Scientist: This site on a Helicobacter periplasmic protein mixes charged and aromatic side chains on helices with a loop rich in glycine and proline. How does an antibody Fv cover the greasy parts while satisfying the polar groups among them?

The target sequence: MCTGLLAESNPFESKSDKELIDMAGKVVPNQVPDYKMELYKRTKKMKPEQRKKFYEKVMASADKNTANMTMEDFGKRMEAIHAAMKARIAKMTRAQFKASGLFWDRGPHGPGCPCDHGPHGDHKPPHPHD

The starting Fv: VH: EVQLVQSGAEVKKPGESLKISCKGSGYGDDDPWTGWVRQMPGKGLEWMGIINFYGFMARYSPSFQGQVTISADKSISTAYLQWSSLKASDTAMYYCARISIELGSGDVFQYWGQGTLVTVSS VL: QSVLTQPPSVSGAPGQRVTISCTGSSSLTRKMDDVHWYQQLPGTAPKLLIYGNKNRPSGVPDRFSGSKSGTSASLAITGLQSEDEADYYCQSEDYYLGLFVFGGGTKLTVL

In silico complex, binder last:
Amino acid sequence: MCTGLLAESNPFESKSDKELIDMAGKVVPNQVPDYKMELYKRTKKMKPEQRKKFYEKVMASADKNTANMTMEDFGKRMEAIHAAMKARIAKMTRAQFKASGLFWDRGPHGPGCPCDHGPHGDHKPPHPHD
Amino acid sequence: EVQLVQSGAEVKKPGESLKISCKGSGYGDDDPWTGWVRQMPGKGLEWMGIINFYGFMARYSPSFQGQVTISADKSISTAYLQWSSLKASDTAMYYCARISIELGSGDVFQYWGQGTLVTVSS
Amino acid sequence: QSVLTQPPSVSGAPGQRVTISCTGSSSLTRKMDDVHWYQQLPGTAPKLLIYGNKNRPSGVPDRFSGSKSGTSASLAITGLQSEDEADYYCQSEDYYLGLFVFGGGTKLTVL
Repeated sequence: MCTGLLAESNPFESKSDKELIDMAGKVVPNQVPDYKMELYKRTKKMKPEQRKKFYEKVMASADKNTANMTMEDFGKRMEAIHAAMKARIAKMTRAQFKASGLFWDRGPHGPGCPCDHGPHGDHKPPHPHD
Repeated sequence: EVQLVQSGAEVKKPGESLKISCKGSGYGDDDPWTGWVRQMPGKGLEWMGIINFYGFMARYSPSFQGQVTISADKSISTAYLQWSSLKASDTAMYYCARISIELGSGDVFQYWGQGTLVTVSS
Repeated sequence: QSVLTQPPSVSGAPGQRVTISCTGSSSLTRKMDDVHWYQQLPGTAPKLLIYGNKNRPSGVPDRFSGSKSGTSASLAITGLQSEDEADYYCQSEDYYLGLFVFGGGTKLTVL
């Protein structure tokens, strides 16, 4: 009876926080917008320090999960994610976009994308100082 | 109206630390991205990195990774650029710039600060 | 290490039309994403001039126009005025590295 109502729900809603962290960098590009929206839904109620630590774990996991990709495959993945993000945002109203959290995580610079690493190339993310 | 106001010019010696600021106003909590851009004397614009006020995660150009720290304080709408040890080659104009959701693009710098001149010499 | 190539300078007389090119360069063929243009007047901060290849923000005159074809983008300035003397930068993303990149800049001289 309720499964038809869940057809429009985010497919990542049933995942634990650990599962969401562990799958970073492995999410199929077309699903990355839903993945990022679920991350936002969970983190927007966190205190800034908790949110920072959560995203640090996501970035570290994404880095680990993509470390063995060739530069060619990594580039193809980044292009596919970019295209999926642009396509999803193009269908949103401005109100939907603001509510989605995708404004902070658009394109390759967000936490669902392994685009940047720590200062020593050992996959440690940069640390903004609060 | 969106405004970005940067801290004043700095004259420093090699080895000294420095933290410059970019205070924003006139935008909502949902326009989170602020970037830093270097312009060496007589040279072009170089993207250094970017940060948002939501997750406080900074991302750096490879040329600047490990060379500077980008941070933010949302309570005063301020982004920072910081060196632990300045070099003479850090002499440049530094701009902050902000990406606006209103243009529907996540990769365009709509608003710019006035610039902070940093001079590093013996 | 810029992946966007611009001519170092261009010039034109008042009233003329000039164009400034922005060509994506990488070791492999990759499509150029949307291109944005900035004007930097002498002694001032950059100002957004064109975004998304061709769109003018409010307050930018229609004598400034942008276009993109293949791996090249172009800024056109018609009815050239002495106030247009500035440096012009294109900007895009390098999707291979996930980075923002600026072109090297073009100095426009009004003769």

Colleague: Every structure and binding outcome here comes from prediction rather than measurement. H: and L: mark the binder's heavy and light chains, numbered sequentially rather than by an antibody scheme, and target residues have no prefix.

Scientist: What happens with H:R59L in CDR-H2 and H:S105T in CDR-H3?

Colleague: The variant is predicted to bind about as well as the start, which remains the current lead. H:R59 hydrogen-bonds to the backbone of C113, whereas leucine only grazes M59, G110 and G112. Threonine brushes F103, where serine has no lasting contact. Elsewhere, L:Y95 gains M78 and H:N52 leaves W104, so gains and losses may cancel.

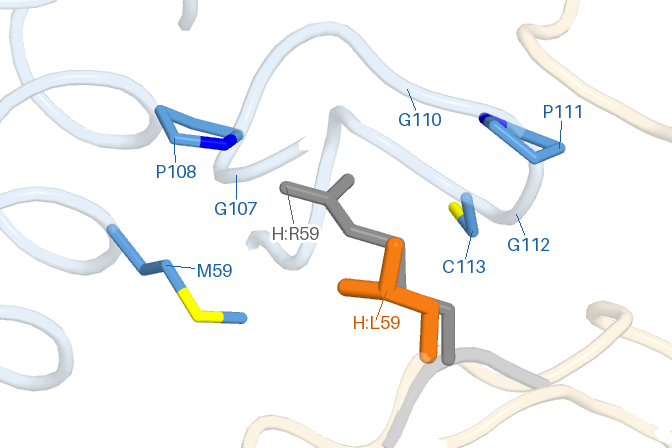
H:R59L is shown near M59, G110, G112 and C113, with the old side chain gray, the new one orange and target residues blue. Throughout, dashed lines are the polar contacts of just the one model drawn; the text goes by what most predictions agree on, which may be fewer bonds.

Scientist: And H:Y54Q with H:R59N, both in CDR-H2?

Colleague: That pair is inferior by the score. H:Y54 lies against Y40, K44, R51 and W104 and hydrogen-bonds to T43 and the K44 backbone, while H:R59 bonds to C113. The variant cannot be placed reliably, so its contacts are unknown. Losing the aromatic ring is a plausible cost, but the mutations are not separated.

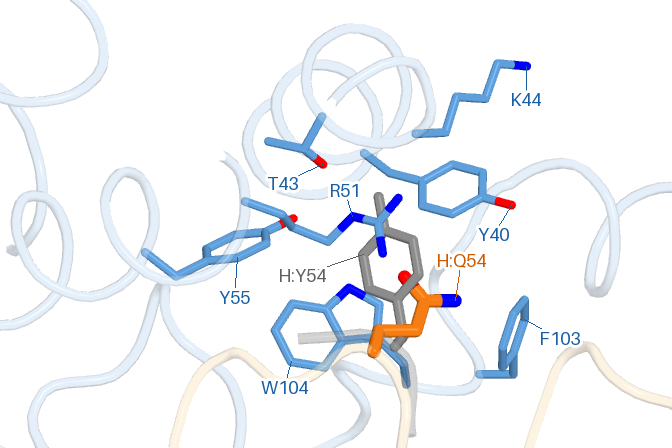
H:Y54Q is overlaid on the earlier design's pose, among Y40, T43, K44, R51 and W104.

Scientist: What about H:P32M in CDR-H1?

Colleague: Predicted binding is essentially unchanged, and proline stays. It rests on F103 and W104, while methionine only skims F103. The binder shifts, bringing H:W33 against F103 and L:Y95 against M78, which may compensate for that and for the lost packing of H:D30 on K98.

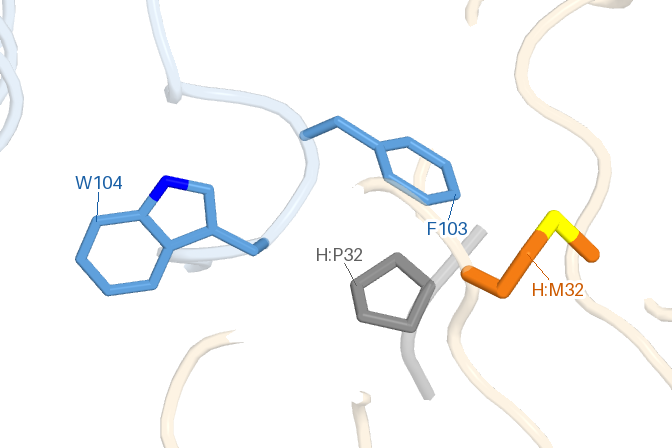
H:P32M is shown beside F103 and W104.

Scientist: How do H:W33N in CDR-H1 and L:Y96F in CDR-L3 fare?

Colleague: This variant is predicted to bind far better and becomes the current lead. Like tryptophan, asparagine lies against W104, but its hydrogen bond goes to the backbone of W104 instead of F103. Phenylalanine keeps tyrosine's contacts with M71 and G75, adds F74 and M78, and bonds through its backbone to H109. In the shifted pose, H:D107 forms a salt bridge with R106 and H:M57 reaches P111. A smaller polar residue and a ring without its hydroxyl may let the binder settle more closely, though neither earns the credit alone.

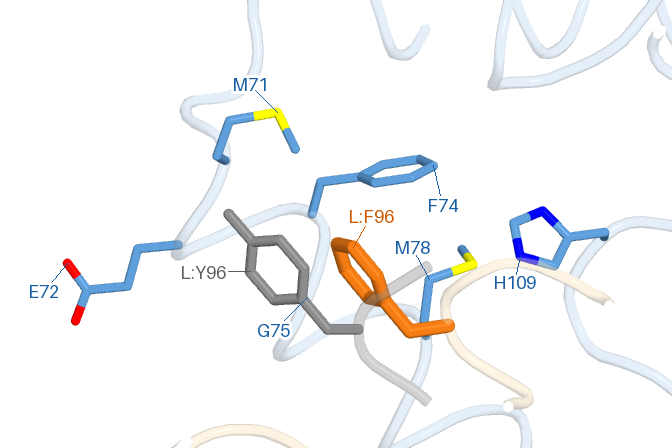
L:Y96F is shown with M71, F74, G75, M78 and H109.

Scientist: What do H:M57V and H:R59E do in CDR-H2?

Colleague: They make the design inferior by the score. Methionine touches Y55, P111 and G112, whereas valine meets Y55, M59 and C115. Glutamate rests on P108, in the loop that arginine only brushes. The pose moves and L:F96 loses M78, so the cost may extend beyond the mutated positions.

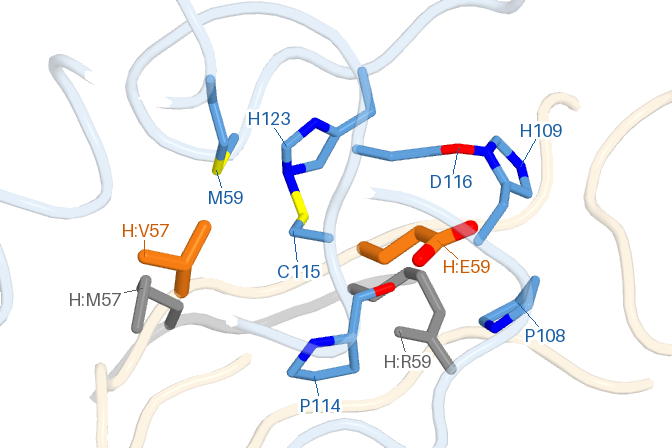
H:M57V and H:R59E are shown near M59, P108 and C115.

Scientist: And H:G104V with H:S105A in CDR-H3?

Colleague: The pair is superior by the score, and both mutations join the current lead. Contacts do not explain why: both positions only graze R106 before and after, and H:E102 loses its salt bridge to R94. Replacing glycine might restrict the loop usefully, but that is conjecture.

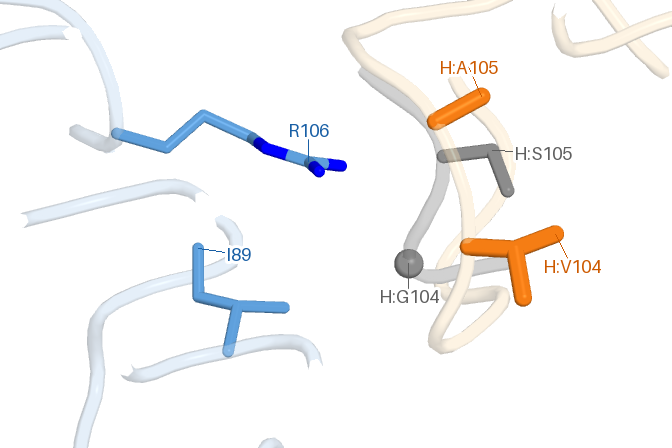
H:G104V and H:S105A are shown with I89 and R106.

Scientist: What comes of H:Y54I together with L:F96M?

Colleague: Binding is predicted to be worse. Isoleucine retains Y40, R51 and W104 but gives up tyrosine's hydrogen bonds to T43 and the backbones of Y40 and K44. Methionine retains G75 and M78 but loses E79 and the backbone bond to H109. Hydrophobic bulk alone appears insufficient at one or both positions.

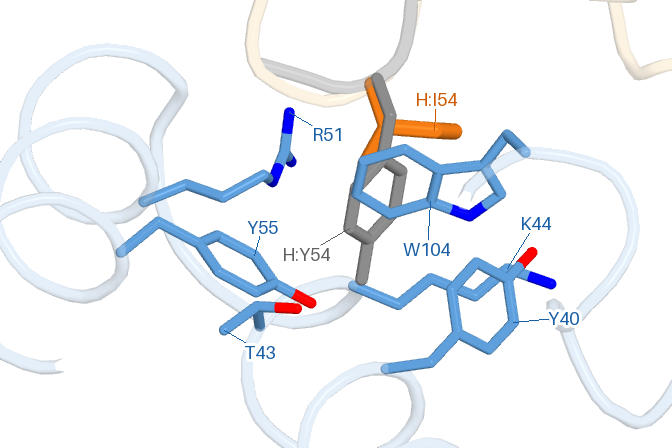
H:Y54I is shown among Y40, T43, K44, R51 and W104.

Scientist: How about L:D33S alone, in CDR-L1?

Colleague: It is predicted to bind far worse. Aspartate hydrogen-bonds to H82 and forms a salt bridge with K86. The shorter, neutral serine hardly reaches H82, and the pose shifts. Because this is a single mutation, it argues strongly for a carboxylate facing this part of the helix.

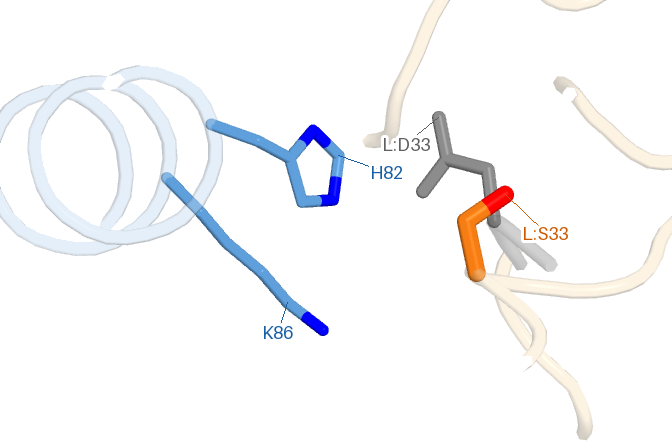
L:D33S is shown beside H82 and K86.

Scientist: Suppose we take H:D30W in CDR-H1 and H:I101W in CDR-H3?

Colleague: The variant is inferior by the score. H:W30 spreads over K98, F103 and W104 but cannot keep aspartate's salt bridge to K98. H:W101 adds R94 to isoleucine's contacts with K98 and F103. The added surface may not repay the lost charge pair, or the rings may fit awkwardly.

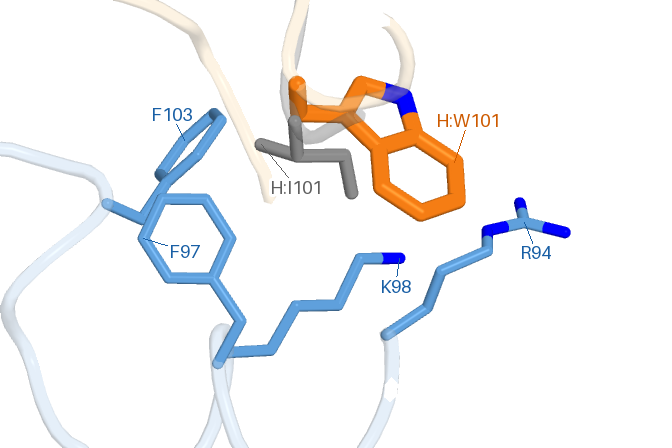
H:I101W is shown with R94, F97, K98 and F103.

Scientist: What of H:G55D in CDR-H2 with L:Y95H in CDR-L3?

Colleague: Together they are predicted to bind worse. Aspartate meets Y55, where glycine lightly touches P48, R51 and K52. Histidine stays against H82 and hydrogen-bonds to it, but loses tyrosine's contacts with E79, P108 and H109. The shifted pose also breaks the L:D33 salt bridge to K86 and the H:N33 bond to W104, which probably outweighs the gains.

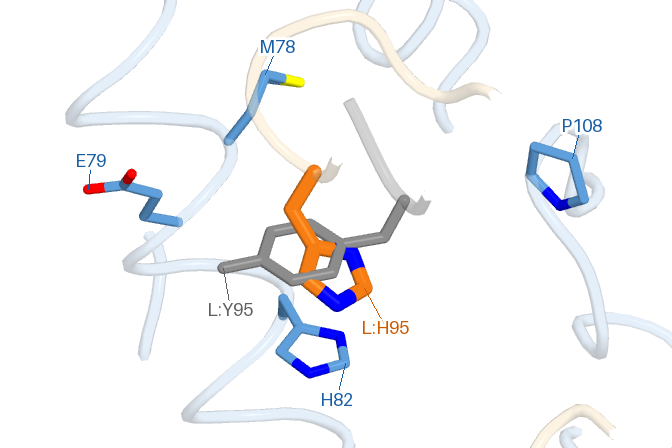
L:Y95H is shown with M78, E79, H82 and P108.

Scientist: And H:M57V by itself?

Colleague: By the score it is inferior to the current lead. Methionine spans K52, Y55, W104 and P111, while valine reaches only G112. A long, flexible side chain seems better suited to bridging the target's helices and loop than a short, branched one.

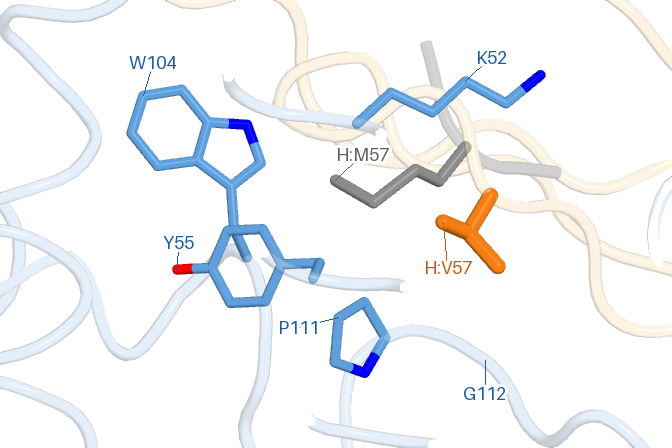
H:M57V is shown among K52, Y55, W104, P111 and G112.

Scientist: What does H:L103S do in CDR-H3?

Colleague: It is predicted to bind worse. Leucine has no persistent target contact, whereas serine's backbone bonds to R106 and H:E102 regains its salt bridge to R94. The pose shifts and H:F56 leaves P48, but the contacts give no clear explanation. Extra polar contacts do not guarantee a better prediction.

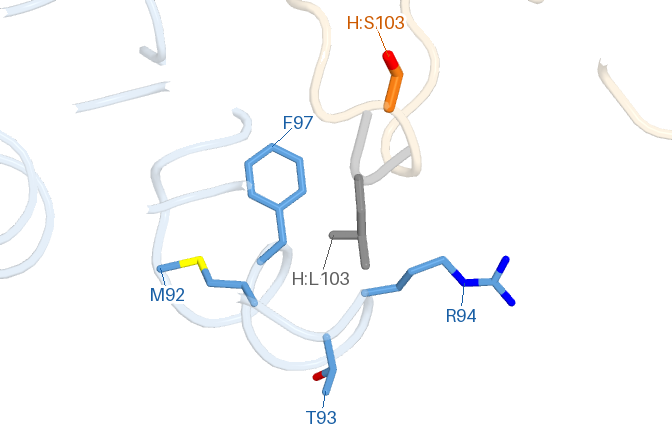
H:L103S is shown near M92, T93, R94 and F97.

Scientist: How does H:M57D fare alongside L:R30M in CDR-L1?

Colleague: That combination is inferior by the score. Neither new residue holds on to the target, so H:M57's broad packing disappears, as do L:R30's contact with G75 and salt bridge to E79. CDR-H3 gains backbone bonds to R106 in the altered pose, apparently too little to compensate.

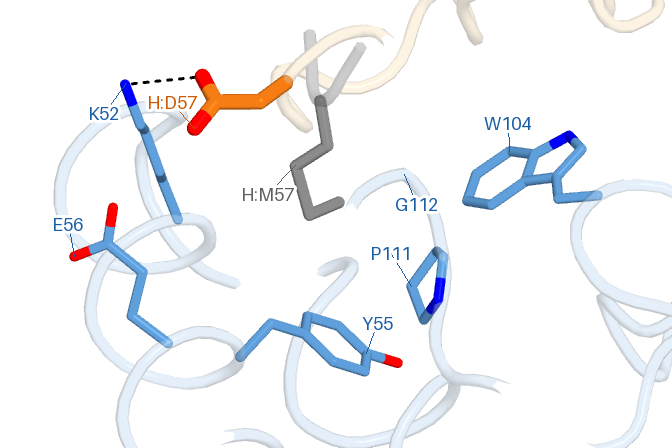
H:M57D is shown with K52, Y55, E56, W104 and P111.

Scientist: What about L:F96Y with L:L97S in CDR-L3?

Colleague: The prediction is for worse binding. Tyrosine keeps G75 but loses M78, E79 and the backbone bond to H109. Leucine and serine alike only brush H109. As the binder shifts, H:F56 leaves P48 and H:M57 trades Y55 for E56. The restored hydroxyl may sit poorly against the helix, although serine could also alter the loop.

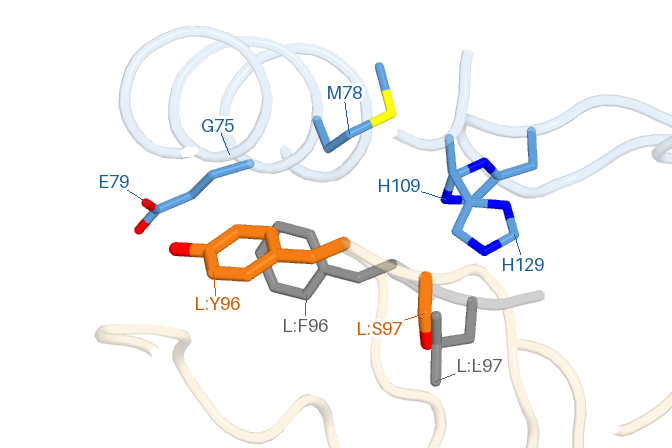
L:F96Y and L:L97S are shown near G75, M78, E79 and H109.

Scientist: And H:N33Y combined with L:Y95Q?

Colleague: This variant is far inferior by the score. H:Y33 preserves asparagine's packing and hydrogen bond with W104, while L:Q95 keeps H82 but loses E79, P108 and H109. The pose changes, and CDR-H2 loses packing against K44, P48 and P111. Bulk at H:33 may displace that neighboring loop, and the missing ring at L:95 may add to the cost.

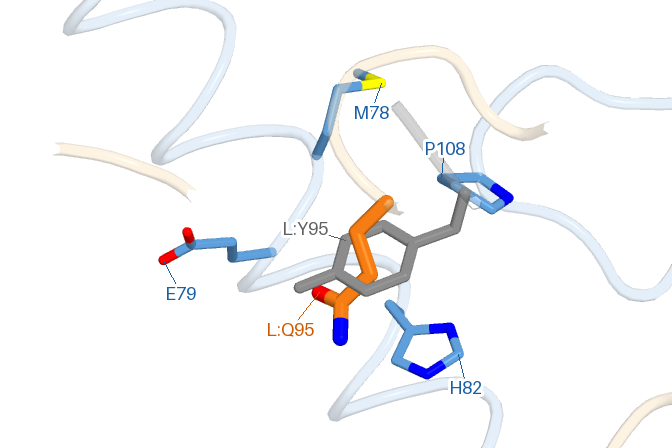
L:Y95Q is shown with M78, E79, H82 and P108.

Scientist: What follows from H:N33I with H:A105Q?

Colleague: They are predicted to bind worse. Isoleucine touches F103 and W104, but its side chain cannot make asparagine's hydrogen bond to the W104 backbone. Glutamine, like alanine, only skims R106. The lost bond is the likelier cause, though it is not isolated.

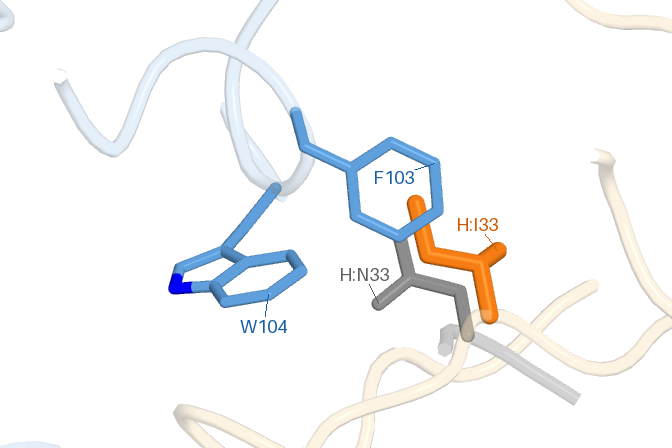
H:N33I is shown beside F103 and W104.

Scientist: What does H:L103I do in CDR-H3?

Colleague: It is superior by the score and becomes the current lead. Neither side chain makes lasting contact with the target, and L:Y95 loses its backbone bond to H109, so contacts do not account for the gain. Given the result with serine, a hydrophobic residue branched near the backbone may help shape the loop.

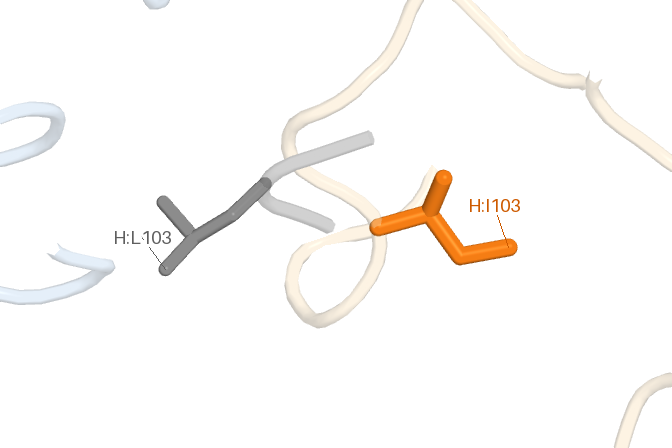
H:L103I is shown with the old binder overlaid on the new pose and no target residue close enough to draw.

Scientist: Which design is best overall?

Colleague: The one carrying H:W33N, H:L103I, H:G104V, H:S105A and L:Y96F. It is predicted to bind far better than the start, and its interface is modelled with confidence.

Its sequence: VH: EVQLVQSGAEVKKPGESLKISCKGSGYGDDDPNTGWVRQMPGKGLEWMGIINFYGFMARYSPSFQGQVTISADKSISTAYLQWSSLKASDTAMYYCARISIEIVAGDVFQYWGQGTLVTVSS VL: QSVLTQPPSVSGAPGQRVTISCTGSSSLTRKMDDVHWYQQLPGTAPKLLIYGNKNRPSGVPDRFSGSKSGTSASLAITGLQSEDEADYYCQSEDYFLGLFVFGGGTKLTVL

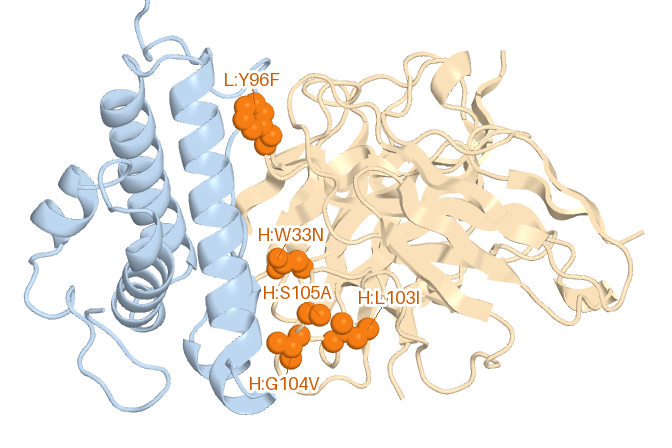
The final complex is shown with the target pale blue, the binder pale orange and the side chains that differ from the start as orange spheres.

Scientist: So what does this target want from a binder?

Colleague: The predictions favor carboxylates facing its basic residues. L:D33 at H82 and K86 has the clearest support. The final model also pairs L:D34 with K86, H:D30 with K98 and H:D107 with R106, while the basic L:K31 meets E79.

They also favor aromatic rings against the helices: H:Y54 packing and hydrogen-bonding around Y40, T43 and K44, H:F56 on P48, L:Y95 across E79, H82 and P108, and L:F96 on G75. A small polar side chain suits H:33 beside W104, and a long hydrophobic one suits H:57 between Y55 and P111. The evidence at H:33, H:54, L:95 and L:96 comes from paired mutations, so it is less certain. In CDR-H3, the preferred run is H:I103, H:V104 and H:A105, with valine against R94 and F97 and the loop's backbone bonding to R106.

The predictions argue against removing the charge at L:33, shortening H:57, putting serine at H:103, replacing the tyrosines at H:54 and L:95, or adding large rings around K98 and W104 simply to cover more surface.